# Mutating a minibinder against a bacterial DNA-binding protein

The starting design was a 63-residue minibinder that laid two helices across the strands and a loop of its target, a bacterial DNA-binding protein (possibly a single domain of it).

Target sequence: MVLTDKNNVIEALSALAEREKIPSATFFGIGFAGVATFGFYDFDDKVFIPKTYNNMELASLTGSIAWQNGKPSIHAHGTTTGADYVASGGHILDLEVGTGSIEITILRHEQKLERKIDPAIQANVLQVR

Starting binder sequence: MSEEAREHLERAARIQKRIARELGLPPDSYDRFHRAYRRHNPQYSDDEMAEFQRMLREIRAEP

Folding the sequences together gives this model.
Amino acid sequence: MVLTDKNNVIEALSALAEREKIPSATFFGIGFAGVATFGFYDFDDKVFIPKTYNNMELASLTGSIAWQNGKPSIHAHGTTTGADYVASGGHILDLEVGTGSIEITILRHEQKLERKIDPAIQANVLQVR
Amino acid sequence: MSEEAREHLERAARIQKRIARELGLPPDSYDRFHRAYRRHNPQYSDDEMAEFQRMLREIRAEP
């Protein structure tokens, strides 16, 4: 999958998962991000703290596709670098292509996987078995 | 507050709204978000954080 023209990566992966009826998948990618928002999870207050970067190389993108409440659930982490080559990254809350492209390789799995909220941490956890 | 700061805070608020909606989080999750965001972003003044709290309420109330 190759995305351009300010397409949202999370939305595109969700749409693909629904259209192709993907039970679960692993994906990875590289490219150029117009907008990348990372989230740091604060376990005391049980919220993500967002930080947004604009116009960055996307040096890594990794994640999985699963399902939650009948809808696709995309979990992604990544790394961006800018003109100073300093890397920032982590959990991805939002990712948008800017100028250029983001290319994503998707490995489909046969087992349907689900995510559920773990009440102790109030965050989604992938359910296996 | 500057327009740049307002843009950053609005983006953060809209991301929190999306997460709260996707996970079915209760309304008090916004108060926890404001508290944690303020703690992690000490560059903002108390007045800016008060305006952010009002912004969070307004964005939460949007359809």

On binder helix 1, R11 lay against target T52, I15 against target T37 and L93, I19 against target F48 and L93, and L23 against target I117, while R18 hydrogen-bonded to the target backbone at L93. On helix 2, F33 covered target V47 and P50, Y37 also met P50, and H40 rested on target F40 and I49 and hydrogen-bonded to target D42. Binder R32, R35, A36 and R39 gathered around target D45, with R39 also reaching target D42.

All structures and outcomes here were computed, not measured. Each design was made from, and compared with, the best one so far, called the reference.

## Q16→H/L25→M

Q16→H/L25→M seemed to enhance predicted affinity. Neither Q16 in helix 1 nor L25 in the following loop had made steady contact with the target. H16 now grazed target V47, and M25 brushed target K46 and V47. The ring and the flexible thioether may have added some cover around that valine, though their contributions could not be separated. Both mutations were carried forward.

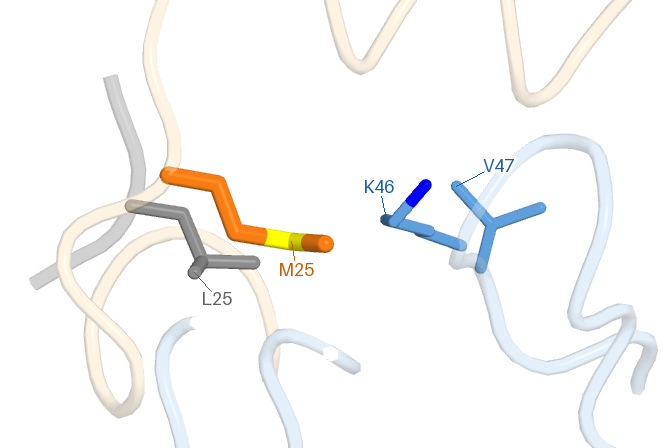
L25→M beside target K46 and V47, with the old side chain in gray, the new one in orange and target residues in blue. The close-ups each come from a single predicted structure, whose polar contacts are dashed; the description keeps to bonds found in a majority of the models.

## H8→E

Modeling suggested that, upon H8→E, the binder gained affinity. Neither side chain at this helix 1 position held a steady target contact. Elsewhere, binder F33 picked up target I49, and binder I15 left target L93. The contacts did not clearly explain the gain, although glutamate generally suits the early turns of a helix. This design became the reference.

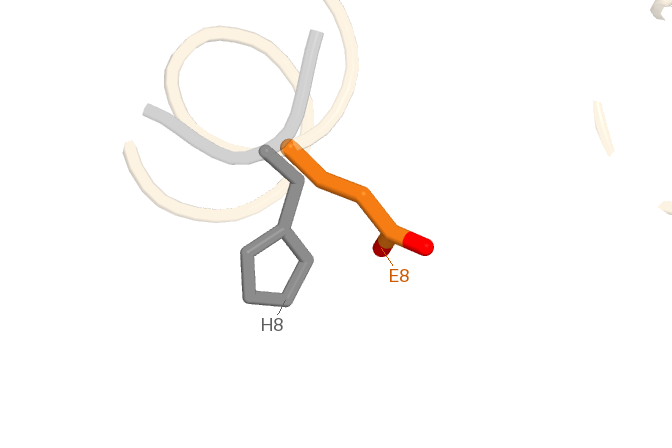
H8→E, with no target residue near enough to be drawn.

## A36→P

For the A36→P variant, the predicted strength of binding shrank sharply. In helix 2, A36 had nestled against target D42 and D45, whereas proline met target D45, V47 and I49. Binder R32 lost its hold on target D45, including the backbone hydrogen bond. Proline lacks the amide hydrogen a helix needs, so it probably distorted this stretch. Alanine stayed.

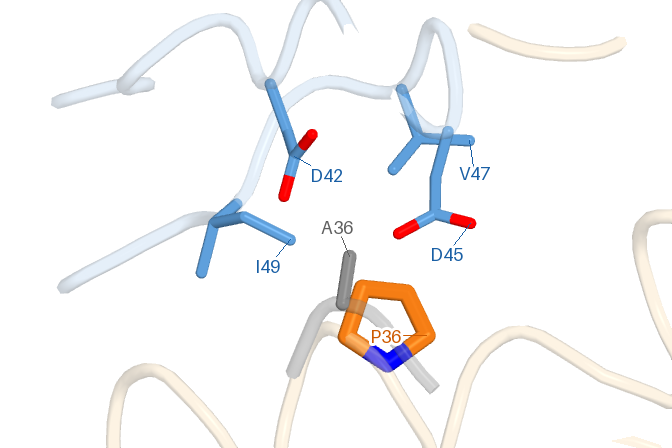
A36→P among target D42, D45, V47 and I49.

## A36→T

With A36→T, the binder was predicted to be looser than the reference. Threonine kept alanine's contacts, added target V47 and I49, and hydrogen-bonded to target D45. The extra contacts did not pay, perhaps because a β-branched side chain favors helices less and crowds a closely fitted site. The mutation was dropped.

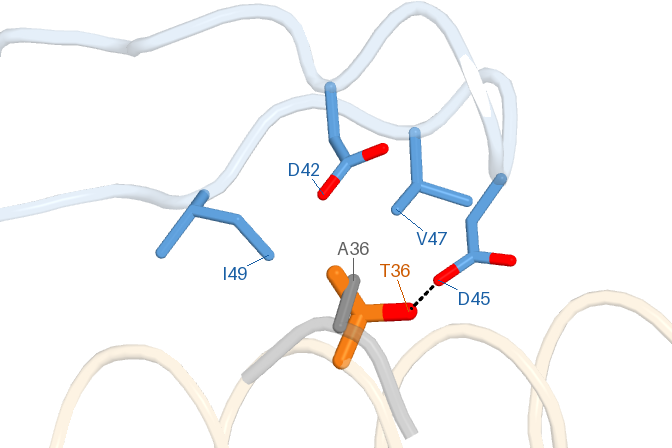
A36→T with target D42, D45, V47 and I49.

## F33→Y

F33→Y seemed to leave predicted affinity intact. From helix 2, tyrosine covered target V47, I49 and P50 just as phenylalanine had. The aromatic ring apparently supplied what this hydrophobic patch needed, and the hydroxyl made little difference. The reference kept F33.

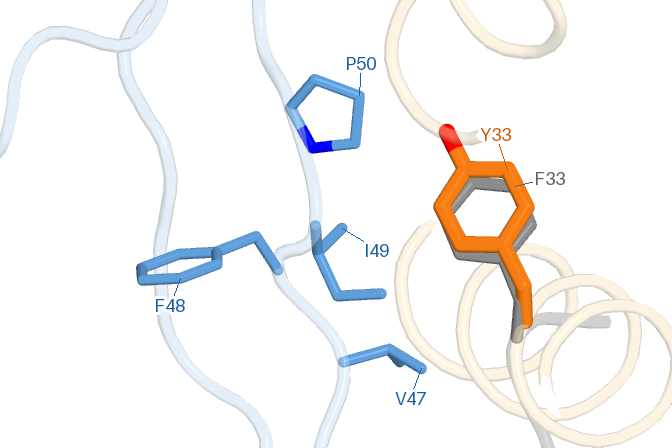
F33→Y over target V47, F48, I49 and P50.

## R35→P/R39→K

Modeling suggested that the binder lost affinity upon R35→P/R39→K. Both positions lay in helix 2. K39 preserved the salt bridges to target D42 and D45, but P35 gave up the one that R35 had made with target D45. The missing charge pair and a proline inside the helix were the likelier causes, although neither mutation was tried alone. Neither was kept.

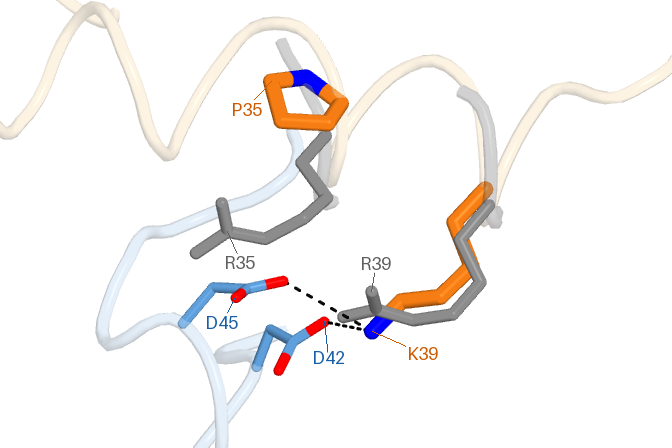
R35→P and R39→K near target D42 and D45.

## R32→K

For the R32→K variant, the computed strength of binding persisted. Lysine still leaned from helix 2 onto target D45, but without arginine's hydrogen bond to that residue's backbone. The bond thus looked dispensable, at least while a long, positive side chain remained beside the acidic loop. The reference was unchanged.

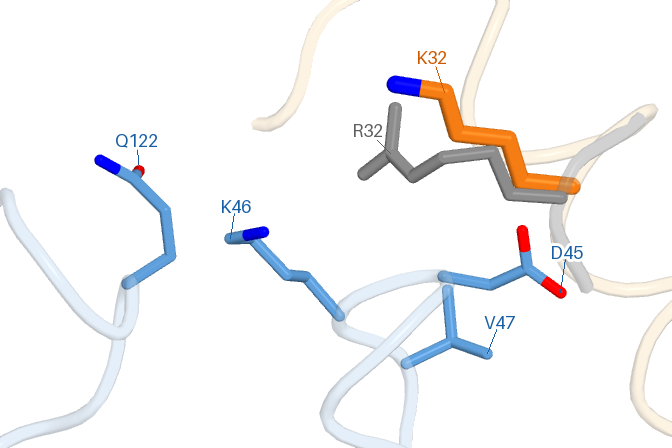
R32→K with target D45, K46, V47 and Q122.

## A12→V/I19→Q/F33→G

The A12→V/I19→Q/F33→G binder was predicted to be far looser than the reference. In helix 1, V12 pressed on target P50, which alanine had only skimmed, and Q19 kept target F48 but lost L93. G33 retained just a trace of contact with target V47, leaving the hydrophobic patch without its ring. New hydrogen bonds from binder E8 to target T52 did not compensate. Losing the ring was a plausible cause, but any of the mutations could have contributed, and all were discarded.

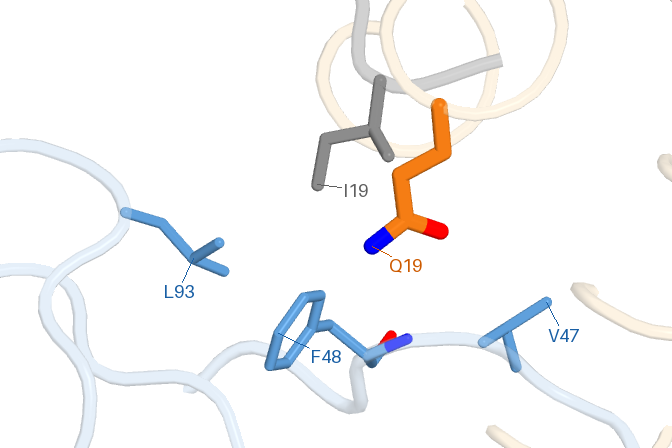
I19→Q beside target V47, F48 and L93.

## R11→K/F33→Y

R11→K/F33→Y appeared to preserve modeled affinity. In helix 1, K11 reached target T52 only faintly, where arginine had rested against it, and Y33 again covered target V47, I49 and P50. Since F33→Y alone had been neutral, the fuller contact with target T52 probably mattered little. The reference stood.

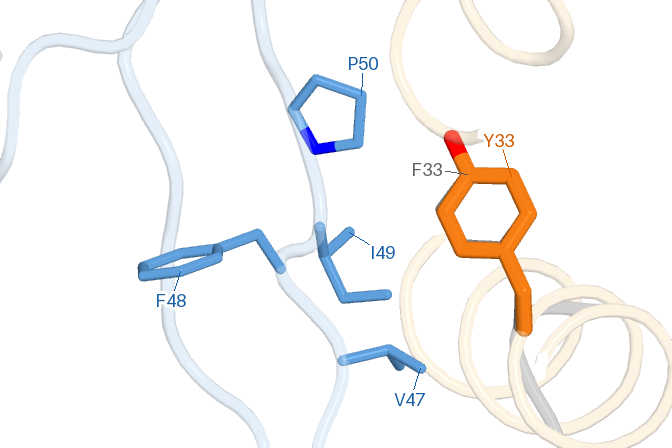
F33→Y in the double mutant, with target V47, F48, I49 and P50.

## A36→L

Modeling suggested that A36→L cost the binder a great deal of affinity. Leucine met target D42 and D45 as alanine had, but binder F33 came away from target V47 and I49, and binder I15 from target P50. The larger side chain may have wedged helix 2 off the hydrophobic patch. Along with proline and threonine, this pointed to a need for a small, helix-friendly residue, and A36 remained.

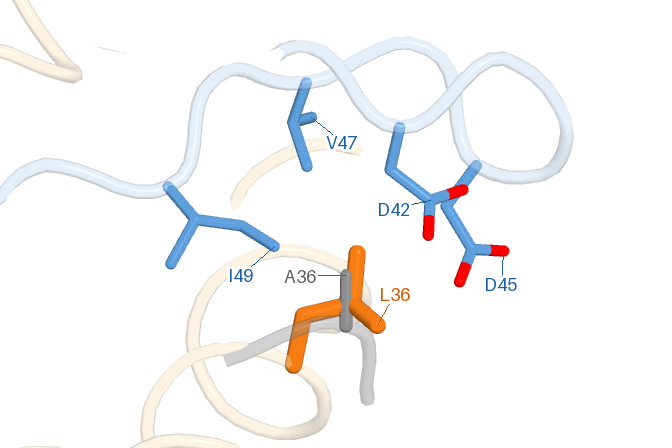
A36→L among target D42, D45, V47 and I49.

## R11→S/R18→K/L23→A

For the R11→S/R18→K/L23→A variant, the predicted strength of binding grew. Yet each of these helix 1 mutations reduced contact. S11 only grazed target T52, K18 lost the hydrogen bond to the backbone of target L93, and A23 gave up light contacts with target I117, Q122 and N124. The contacts did not explain the gain, but they suggested that these interactions were expendable. All three mutations entered the new reference.

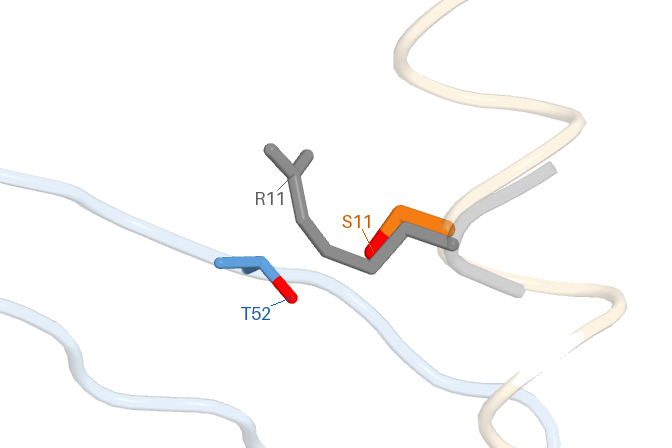
R11→S next to target T52.

## H16→S

With H16→S, the binder was expected to be much looser than the reference. Histidine's light touch on target V47 vanished, and binder F33 lost target I49. The penalty was large for so faint a contact, so H16 may also have helped to hold the two helices in position. Histidine was retained.

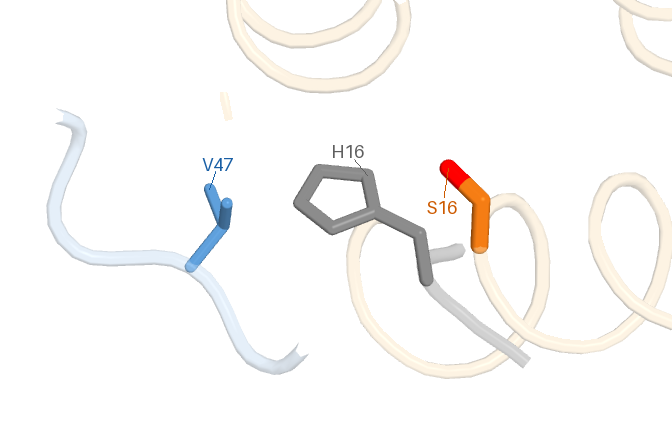
H16→S near target V47.

## F33→V/A36→W/N41→Y

F33→V/A36→W/N41→Y seemed to diminish predicted affinity greatly. In the reference, F33 covered the hydrophobic patch, A36 fitted against target D42, D45 and I49, and the binder's loop residue N41 skimmed target I49. The mutant could not be placed reliably on the target, so its contacts were unknown. Removing the ring at 33 and adding bulk at 36 were both plausible causes. The design was set aside.

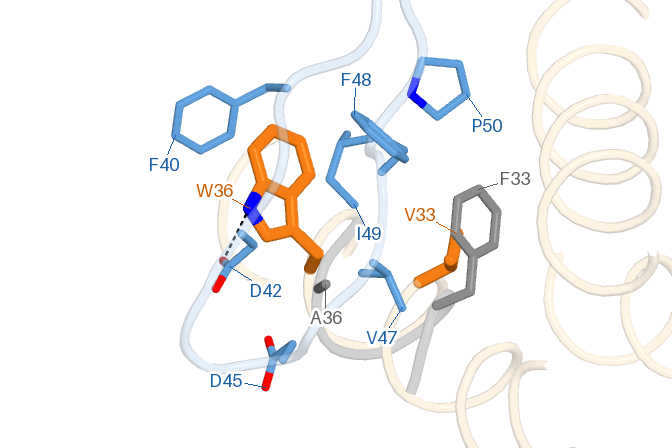
F33→V and A36→W with target F40, D42, D45 and V47 through P50.

## A12→L

Modeling suggested that, upon A12→L, the binder lost much of its affinity. Leucine bore directly on target P50, which alanine had only brushed. Meanwhile binder Y37 lost that proline, and binder F33 lost target I49. Bulk on helix 1 probably displaced the aromatic rings of helix 2, a reading also compatible with the poor result of the design containing V12. A12 stayed.

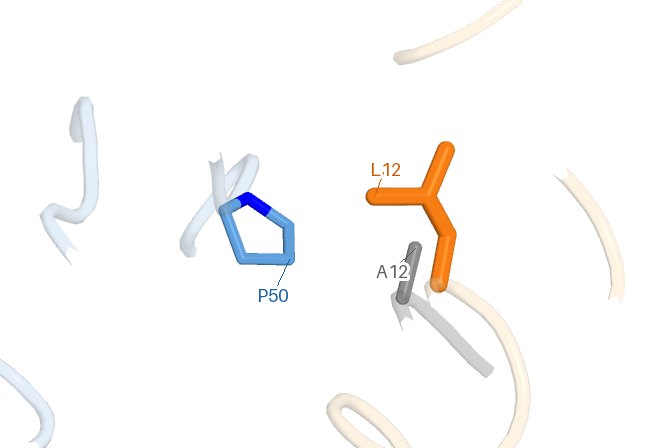
A12→L beside target P50.

## S11→P/I19→F/M25→E

For the S11→P/I19→F/M25→E variant, the computed strength of binding shrank steeply. P11 lost a faint contact with target T52, F19 met target L93 as isoleucine had, and E25 no longer reached target K46 or V47. Proline may have disturbed helix 1, phenylalanine may have been too bulky, or glutamate may have suited its surroundings poorly. These causes could not be separated, and none of the mutations was kept.

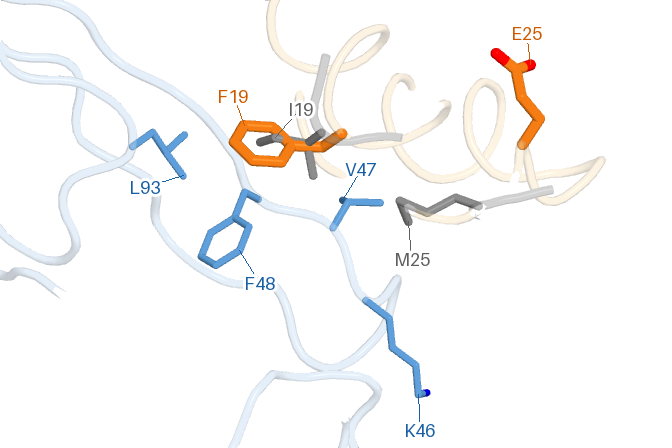
I19→F and M25→E with target K46, V47, F48 and L93.

## F33→L

The F33→L binder was predicted to be far looser than the reference. Where phenylalanine had sat firmly on target V47, I49 and P50, leucine made only glancing contact with these and target F48. Binder Y37 also lost target P50, and binder R32 its hydrogen bond to the backbone of target K46. Since tyrosine had been tolerated, the patch seemed to need a broad, flat ring as well as hydrophobicity. F33 was retained.

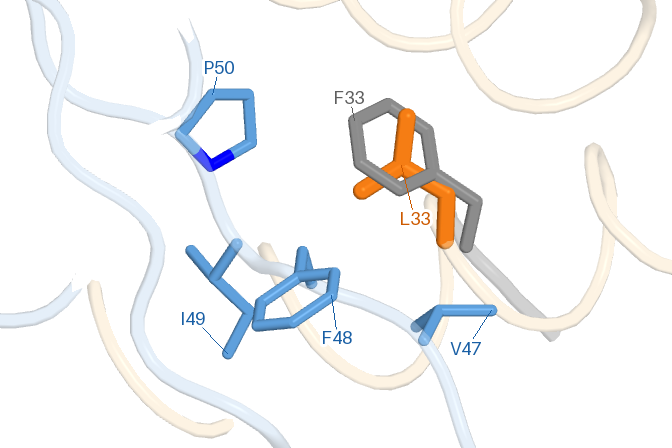
F33→L over target V47, F48, I49 and P50.

## H8→E/R11→S/Q16→H/R18→K/L23→A/L25→M

The best design overall was the reference established by R11→S/R18→K/L23→A, which also carried Q16→H/L25→M and H8→E. It was predicted to bind far better than the start, and its interface was modeled with confidence.

Final binder sequence: MSEEAREELESAARIHKKIAREAGMPPDSYDRFHRAYRRHNPQYSDDEMAEFQRMLREIRAEP

Helix 2 kept its original sequence and supplied most of the interface. On helix 1, I15 rested on target P50 and I19 on target L93. Binder E8 formed a salt bridge with target K51, which had not been a steady contact when that mutation first appeared.

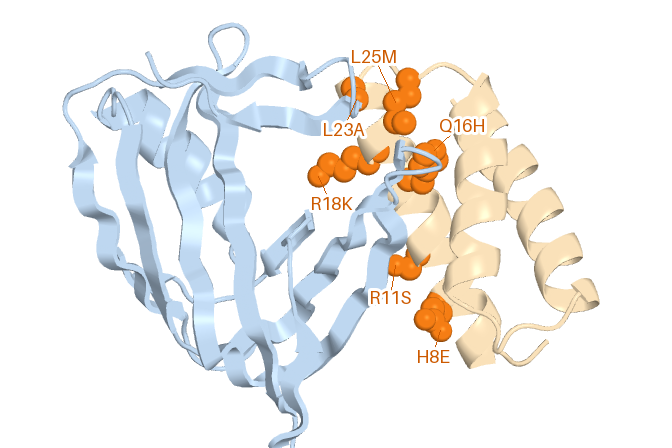
The final complex, with the target in pale blue, the binder in pale orange and side chains that differ from the start as orange spheres.

## What this target wants from a binder

The predictions favored an aromatic ring, phenylalanine or tyrosine, at binder position 33 over target V47, I49 and P50. Binder I15, Y37 and H40 extended that surface but were never varied. The favored designs also faced target D42 and D45 with positive side chains at binder positions 32, 35 and 39, and lysine served as well as arginine at 32.

Alanine fared best at binder positions 12 and 36, histidine did much better than serine at 16, and glutamate was preferred to histidine at 8. The original contacts of binder positions 11, 18 and 23 appeared expendable. The predictions argued against bulk at 12 or 36, a nonaromatic residue at 33 and, with less direct evidence, proline within either helix. Added contacts were no help where they came at the expense of those made by binder F33 and Y37.